User: The target is a DUF2288 domain-containing protein from Gammaproteobacteria, possibly a single domain of it.

Target sequence: MSDEPVELNAAELRQKLNLETGQLPWSELQRHFARGVVVVADSQLDLIEVAAAFAEDDKTRIEQWIQHKQLARANDEHALNWSEQQPDFWSVVVAPWVIVQEITRH

Starting minibinder: MLRELFEILKEIHKILEEFFKEIGYPQNTKNQIKKDIESIEFIIKNPGPDSLKHLIKLIIRAIQFRIELEEEIERRENQ

How does this 79-residue design sit?

Reply: It binds in the model through its second and third helices. In helix 2, Lys35, Asp36 and Ser39 hydrogen-bond to target Asn18, and Ser39 also bonds to target Gln15. In helix 3, His54 and Leu58 cover target Leu19, while Arg61 and Phe65 lean on target Trp90. All structures and binding effects here are computed rather than measured, and may be mistaken.

User: What does F42Y do in helix 2?

Reply: Predicted binding is essentially unchanged, so Phe42 stays. Either ring rests against target Glu12 and Gln15, and the added hydroxyl finds no partner in this variant.

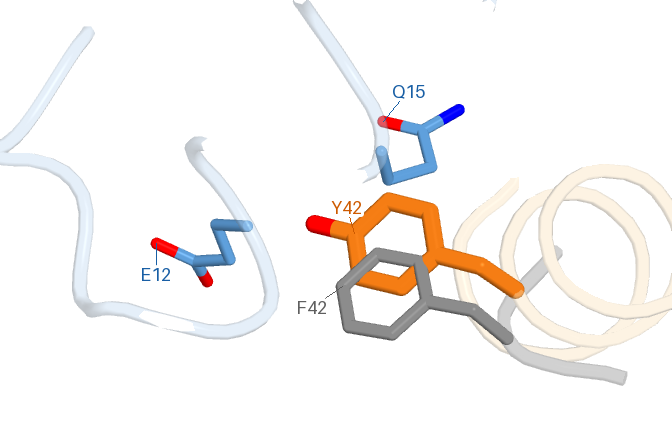
F42Y beside target Glu12 and Gln15, with the old side chain gray, the new one orange and target residues blue. These views use one predicted model apiece and draw its polar contacts as dashes; some don't hold up in repeat predictions, and the text doesn't count them.

User: And Q32A, in the same helix?

Reply: The calculation has no real preference, and Gln32 is kept. Alanine still touches target Trp90, which suggests the glutamine's amide adds little.

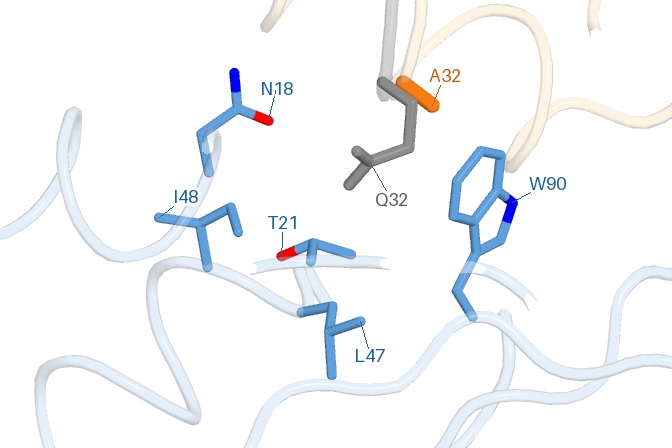
Q32A near target Asn18, Ile48 and Trp90.

User: What about K35N, midway along helix 2?

Reply: Predicted binding is much stronger, making this the best design so far. Asparagine trades the salt bridge to target Asp46 for a hydrogen bond and keeps the contacts with target Asn18 and Ile48. Binder Asn28 now meets target Ser43, and binder Asn31 meets target Asp46, so the shorter side chain may let the helix settle closer.

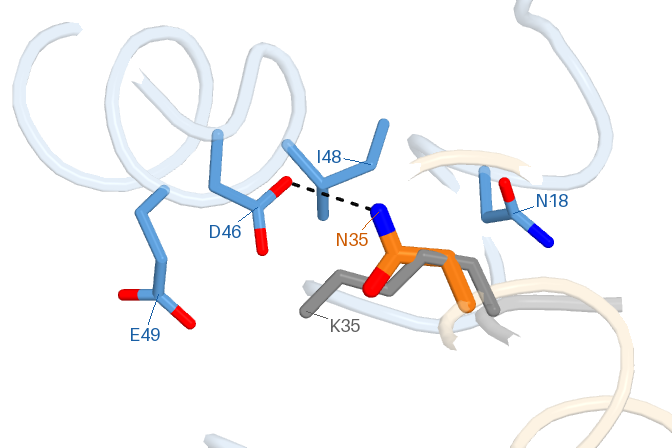
K35N among target Asn18, Asp46 and Ile48.

User: How do Y25H in the loop, N31K in helix 2 and Q64Y in helix 3 fare together?

Reply: The modelled interface deteriorates, and they are dropped. Binder Tyr64 adds packing against target Gln23 and Trp90, but Lys31 lacks the asparagine's bond to the backbone of target Leu45. Binder His25 has no lasting contact, and Asn28 lets go of target Ser43 and Glu102. No single change can be blamed.

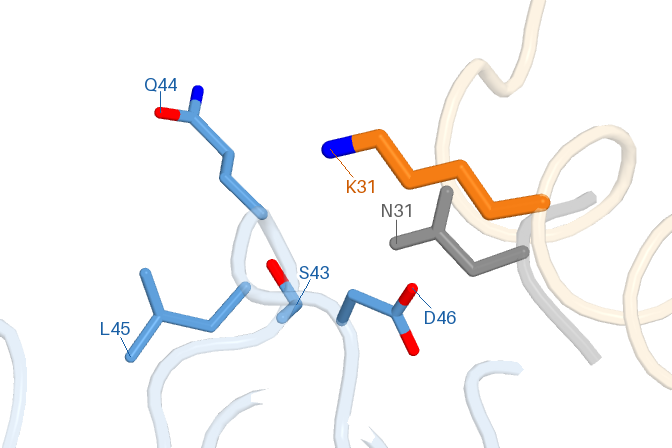
N31K beside target Ser43, Gln44, Leu45 and Asp46.

User: What of N28E and S39M in helix 2, with R75K in helix 3?

Reply: This variant is strongly disfavored by the calculation and cannot be placed reliably, so its contacts are unknown. Binder Asn28 and Ser39 both hydrogen-bond to the target, and longer replacements may not fit.

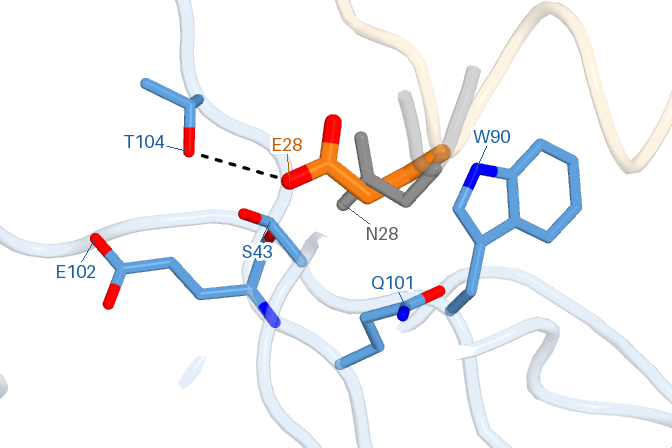
N28E near target Ser43, Gln101 and Glu102.

User: What happens with N35L?

Reply: Predicted binding is far weaker, so Asn35 remains. Leucine lies against target Arg14, Gln15, Asn18 and Ile48 but cannot hydrogen-bond to target Asp46. The binder shifts, and its Asn28 changes partners. Hydrophobic contact seems a poor substitute for polar bonding here.

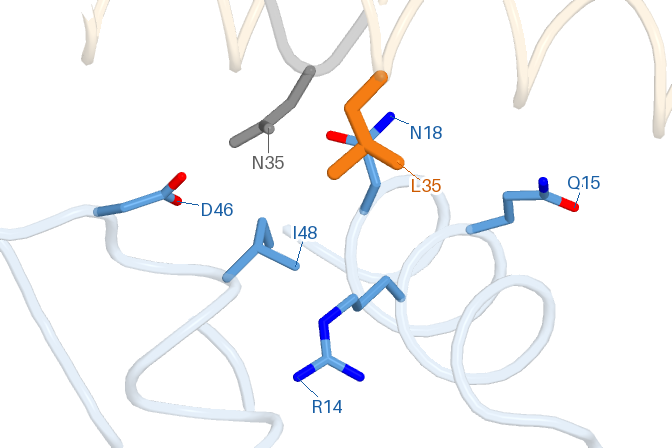
N35L among target Arg14, Gln15, Asn18, Asp46 and Ile48.

User: And the charge reversal K14E, in helix 1?

Reply: It leaves predicted binding about the same and is not kept. Neither side chain has a stable contact with the target.

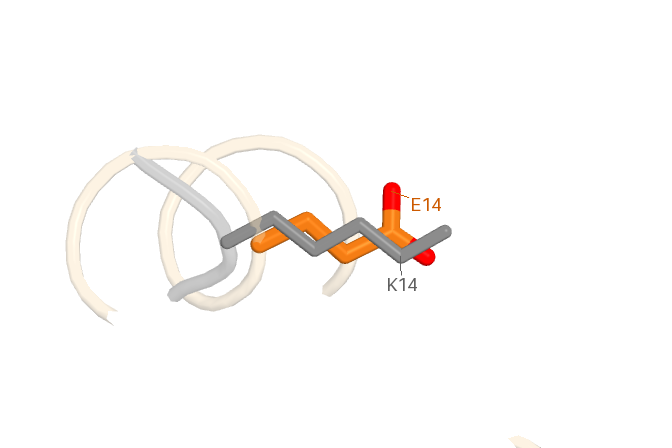
K14E, with no target residue close enough to draw.

User: What does S39A do?

Reply: Predicted binding is sharply reduced, and serine stays. The backbone bond to target Gln15 survives, but the hydroxyl's bonds to target Gln15 and Asn18 vanish, the likely cause. Binder Arg75 also comes near target Arg105, which may repel it.

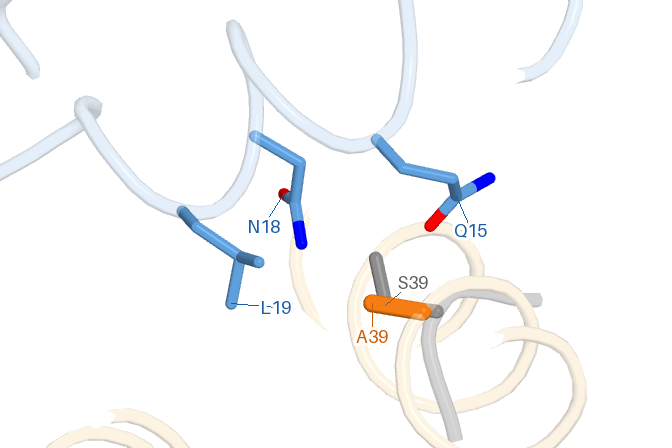
S39A beside target Gln15, Asn18 and Leu19.

User: How about Q27K and K34R in helix 2, plus R75E?

Reply: This is expected to be a weaker binder and is set aside. Binder Arg34 gains a salt bridge to target Asp46, but position 27 moves from target Gln44 to Thr104, and Glu75 only grazes target His106. Binder Asn28 and Arg61 lose bonds to the target backbone, perhaps outweighing the new bridge.

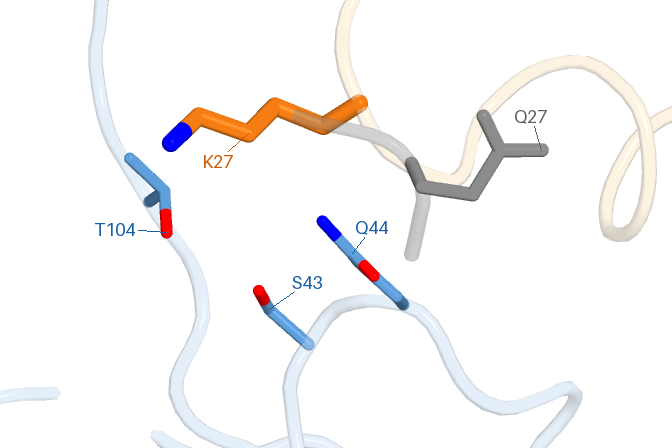
Q27K near target Ser43, Gln44 and Thr104.

User: And N31K and S39A with E71K in helix 3?

Reply: The calculation heavily disfavors them and finds no trustworthy binding arrangement. S39A is damaging alone and may account for much of this, though the other changes could contribute.

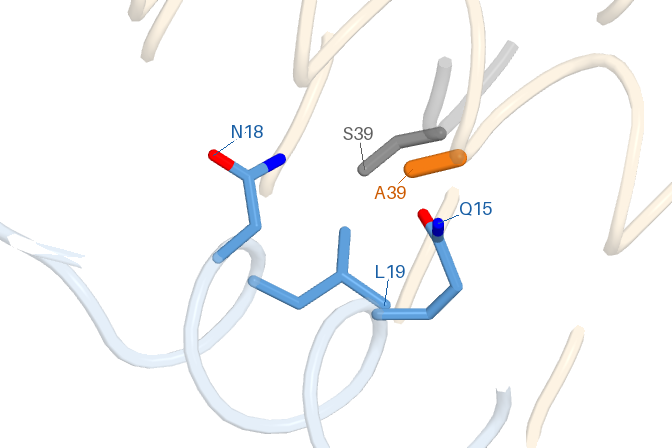
S39A with target Gln15, Asn18 and Leu19.

User: What about S39T?

Reply: The modelled interface improves, and this becomes the best design so far. Threonine retains serine's hydrogen bonds to target Gln15 and Asn18 and adds contact with target Leu19, plausibly through its extra methyl group.

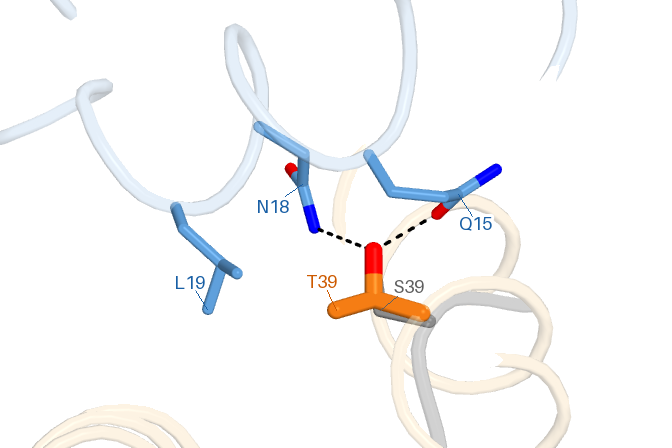
S39T beside target Gln15, Asn18 and Leu19.

User: What follows from T39A with Q64E and F65L in helix 3?

Reply: Predicted binding is much weaker, with no dependable placement to inspect. Alanine removes the hydroxyl, glutamate puts a charge where the binder bonds to target Gln23, and leucine replaces the ring against target Trp90. Their effects cannot be separated, and none is kept.

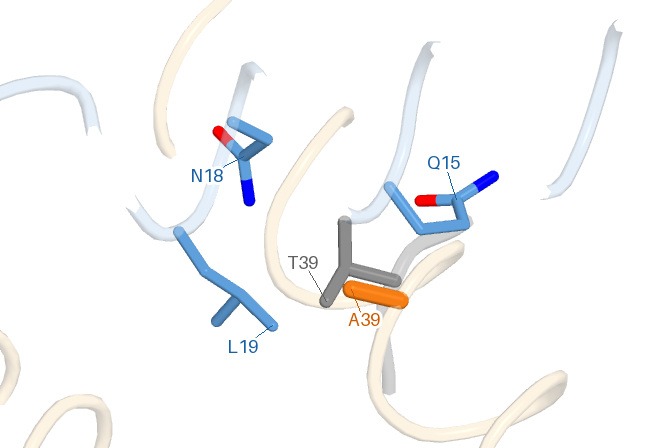
T39A near target Gln15, Asn18 and Leu19.

User: And E17F in helix 1, combined with F42Y and R75F?

Reply: Predicted binding is improved, and all three join the best design so far. Binder Tyr42 now hydrogen-bonds to target Glu12. Phe75 takes over the arginine's packing against target His106, whose backbone gains a bond from binder Glu72. Binder Phe17 makes no persistent contact. F42Y alone was neutral in the starting design, so the credit belongs to the combination.

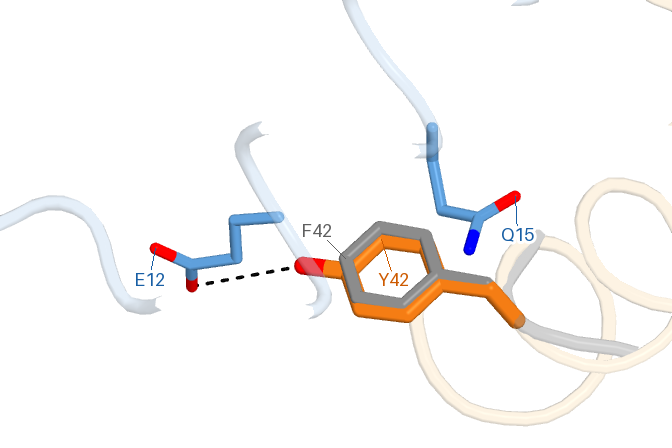
F42Y with target Glu12 and Gln15.

User: How does T39N compare?

Reply: The modelled interface deteriorates badly, so Thr39 stays. Asparagine still bonds to target Gln15 and Asn18, but the backbone bond to Gln15 and the contact with target Leu19 disappear. Binder Asn35 and Lys57 lose hydrogen bonds too, suggesting that the larger amide disturbs the fit.

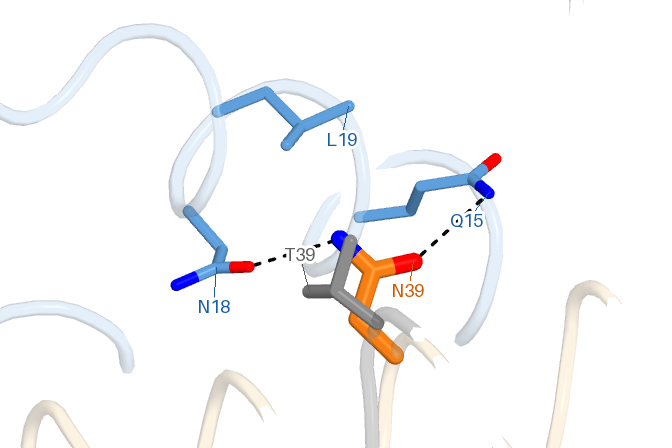
T39N beside target Gln15, Asn18 and Leu19.

User: What about N28H and N31I, with K57A in helix 3?

Reply: Predicted binding is greatly reduced, and they are discarded. All three positions lose hydrogen bonds to the target backbone: 28 to Ser43 and Glu102, 31 to Leu45, and 57 to Leu19 and Thr21. These losses probably matter, though their shares are unknown.

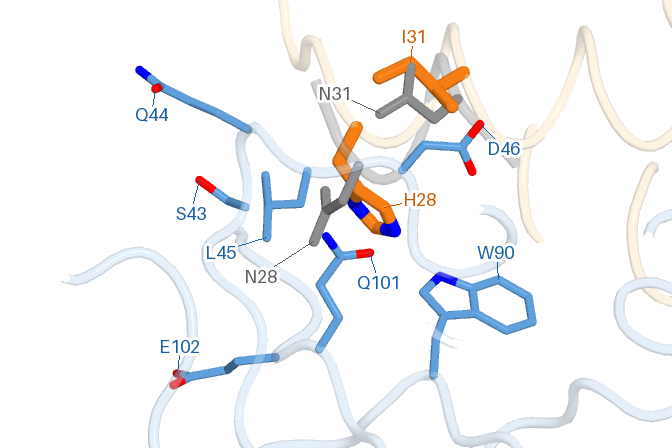
N28H and N31I near target Ser43, Leu45, Asp46 and Glu102.

User: And N31L, N35Y and F75R together?

Reply: This is expected to be a far weaker binder and is not carried forward. Binder Tyr35 still bonds to target Asp46, but Leu31 loses the bond to target Leu45, and Arg75 leaves target His106. Binder Gln27 and Asn28 part from target Gln44 and Ser43, possibly because added bulk lifts that end of the helix.

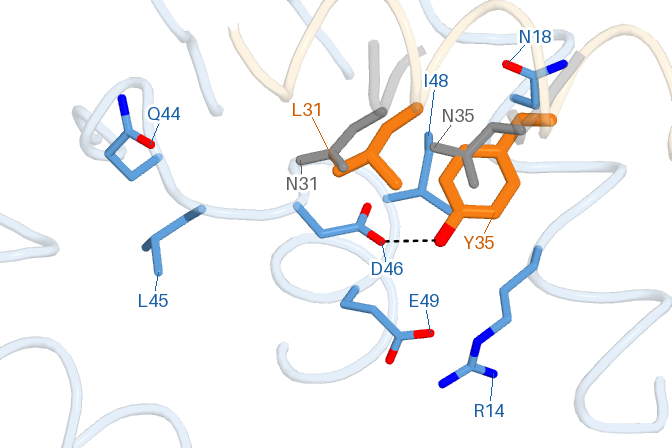
N35Y and N31L among target Asn18, Leu45, Asp46 and Ile48.

User: What does N28L do alone?

Reply: Predicted binding is roughly unchanged, and Asn28 stays. Leucine gives up the bonds to target Ser43 and Glu102 but nestles against target Ser43 and Gln101, while binder Arg61 regains a bond to the backbone of target Asn18. The Asn28 bonds therefore look replaceable, and their loss alone may not explain the earlier declines.

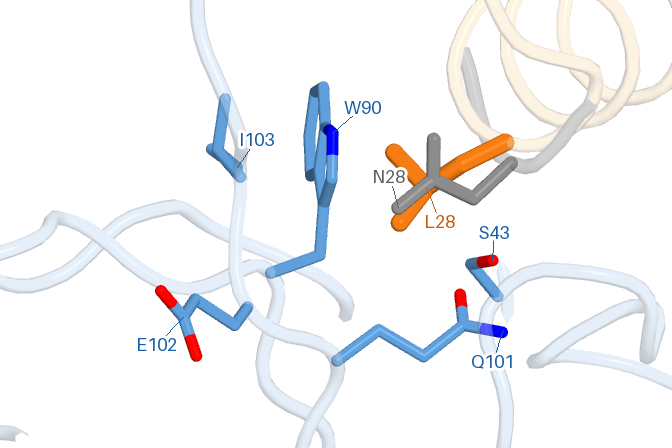
N28L near target Ser43, Gln101 and Glu102.

User: Which design is best overall?

Reply: The one carrying E17F, K35N, S39T, F42Y and R75F: MLRELFEILKEIHKILFEFFKEIGYPQNTKNQIKNDIETIEYIIKNPGPDSLKHLIKLIIRAIQFRIELEEEIEFRENQ

Its predicted binding is far stronger than the starting design's, and its interface is modelled with confidence.

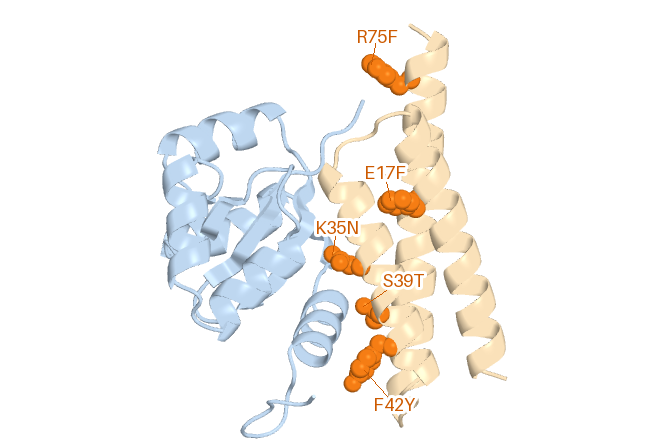
The final complex, with the target pale blue, the binder pale orange and side chains that differ from the start as orange spheres.

User: What does this target want from a binder?

Reply: The predictions favor compact polar side chains along binder helix 2, most clearly at positions 35 and 39. Asn35 hydrogen-bonds to target Asp46, and Thr39 offers target Gln15 and Asn18 a hydroxyl while touching target Leu19.

Combined changes give less direct support for binder Asn31 and Lys57 bonding to the target backbone, and for aromatic rings at binder positions 42, 65 and 75, against target Glu12, Trp90 and His106 respectively. Binder positions 14, 28 and 32 tolerate the single changes tried.

The calculations argue against lysine or leucine at binder position 35, and against alanine or asparagine at 39. An added salt bridge or extra packing tends not to help when the surrounding hydrogen bonds are lost with it.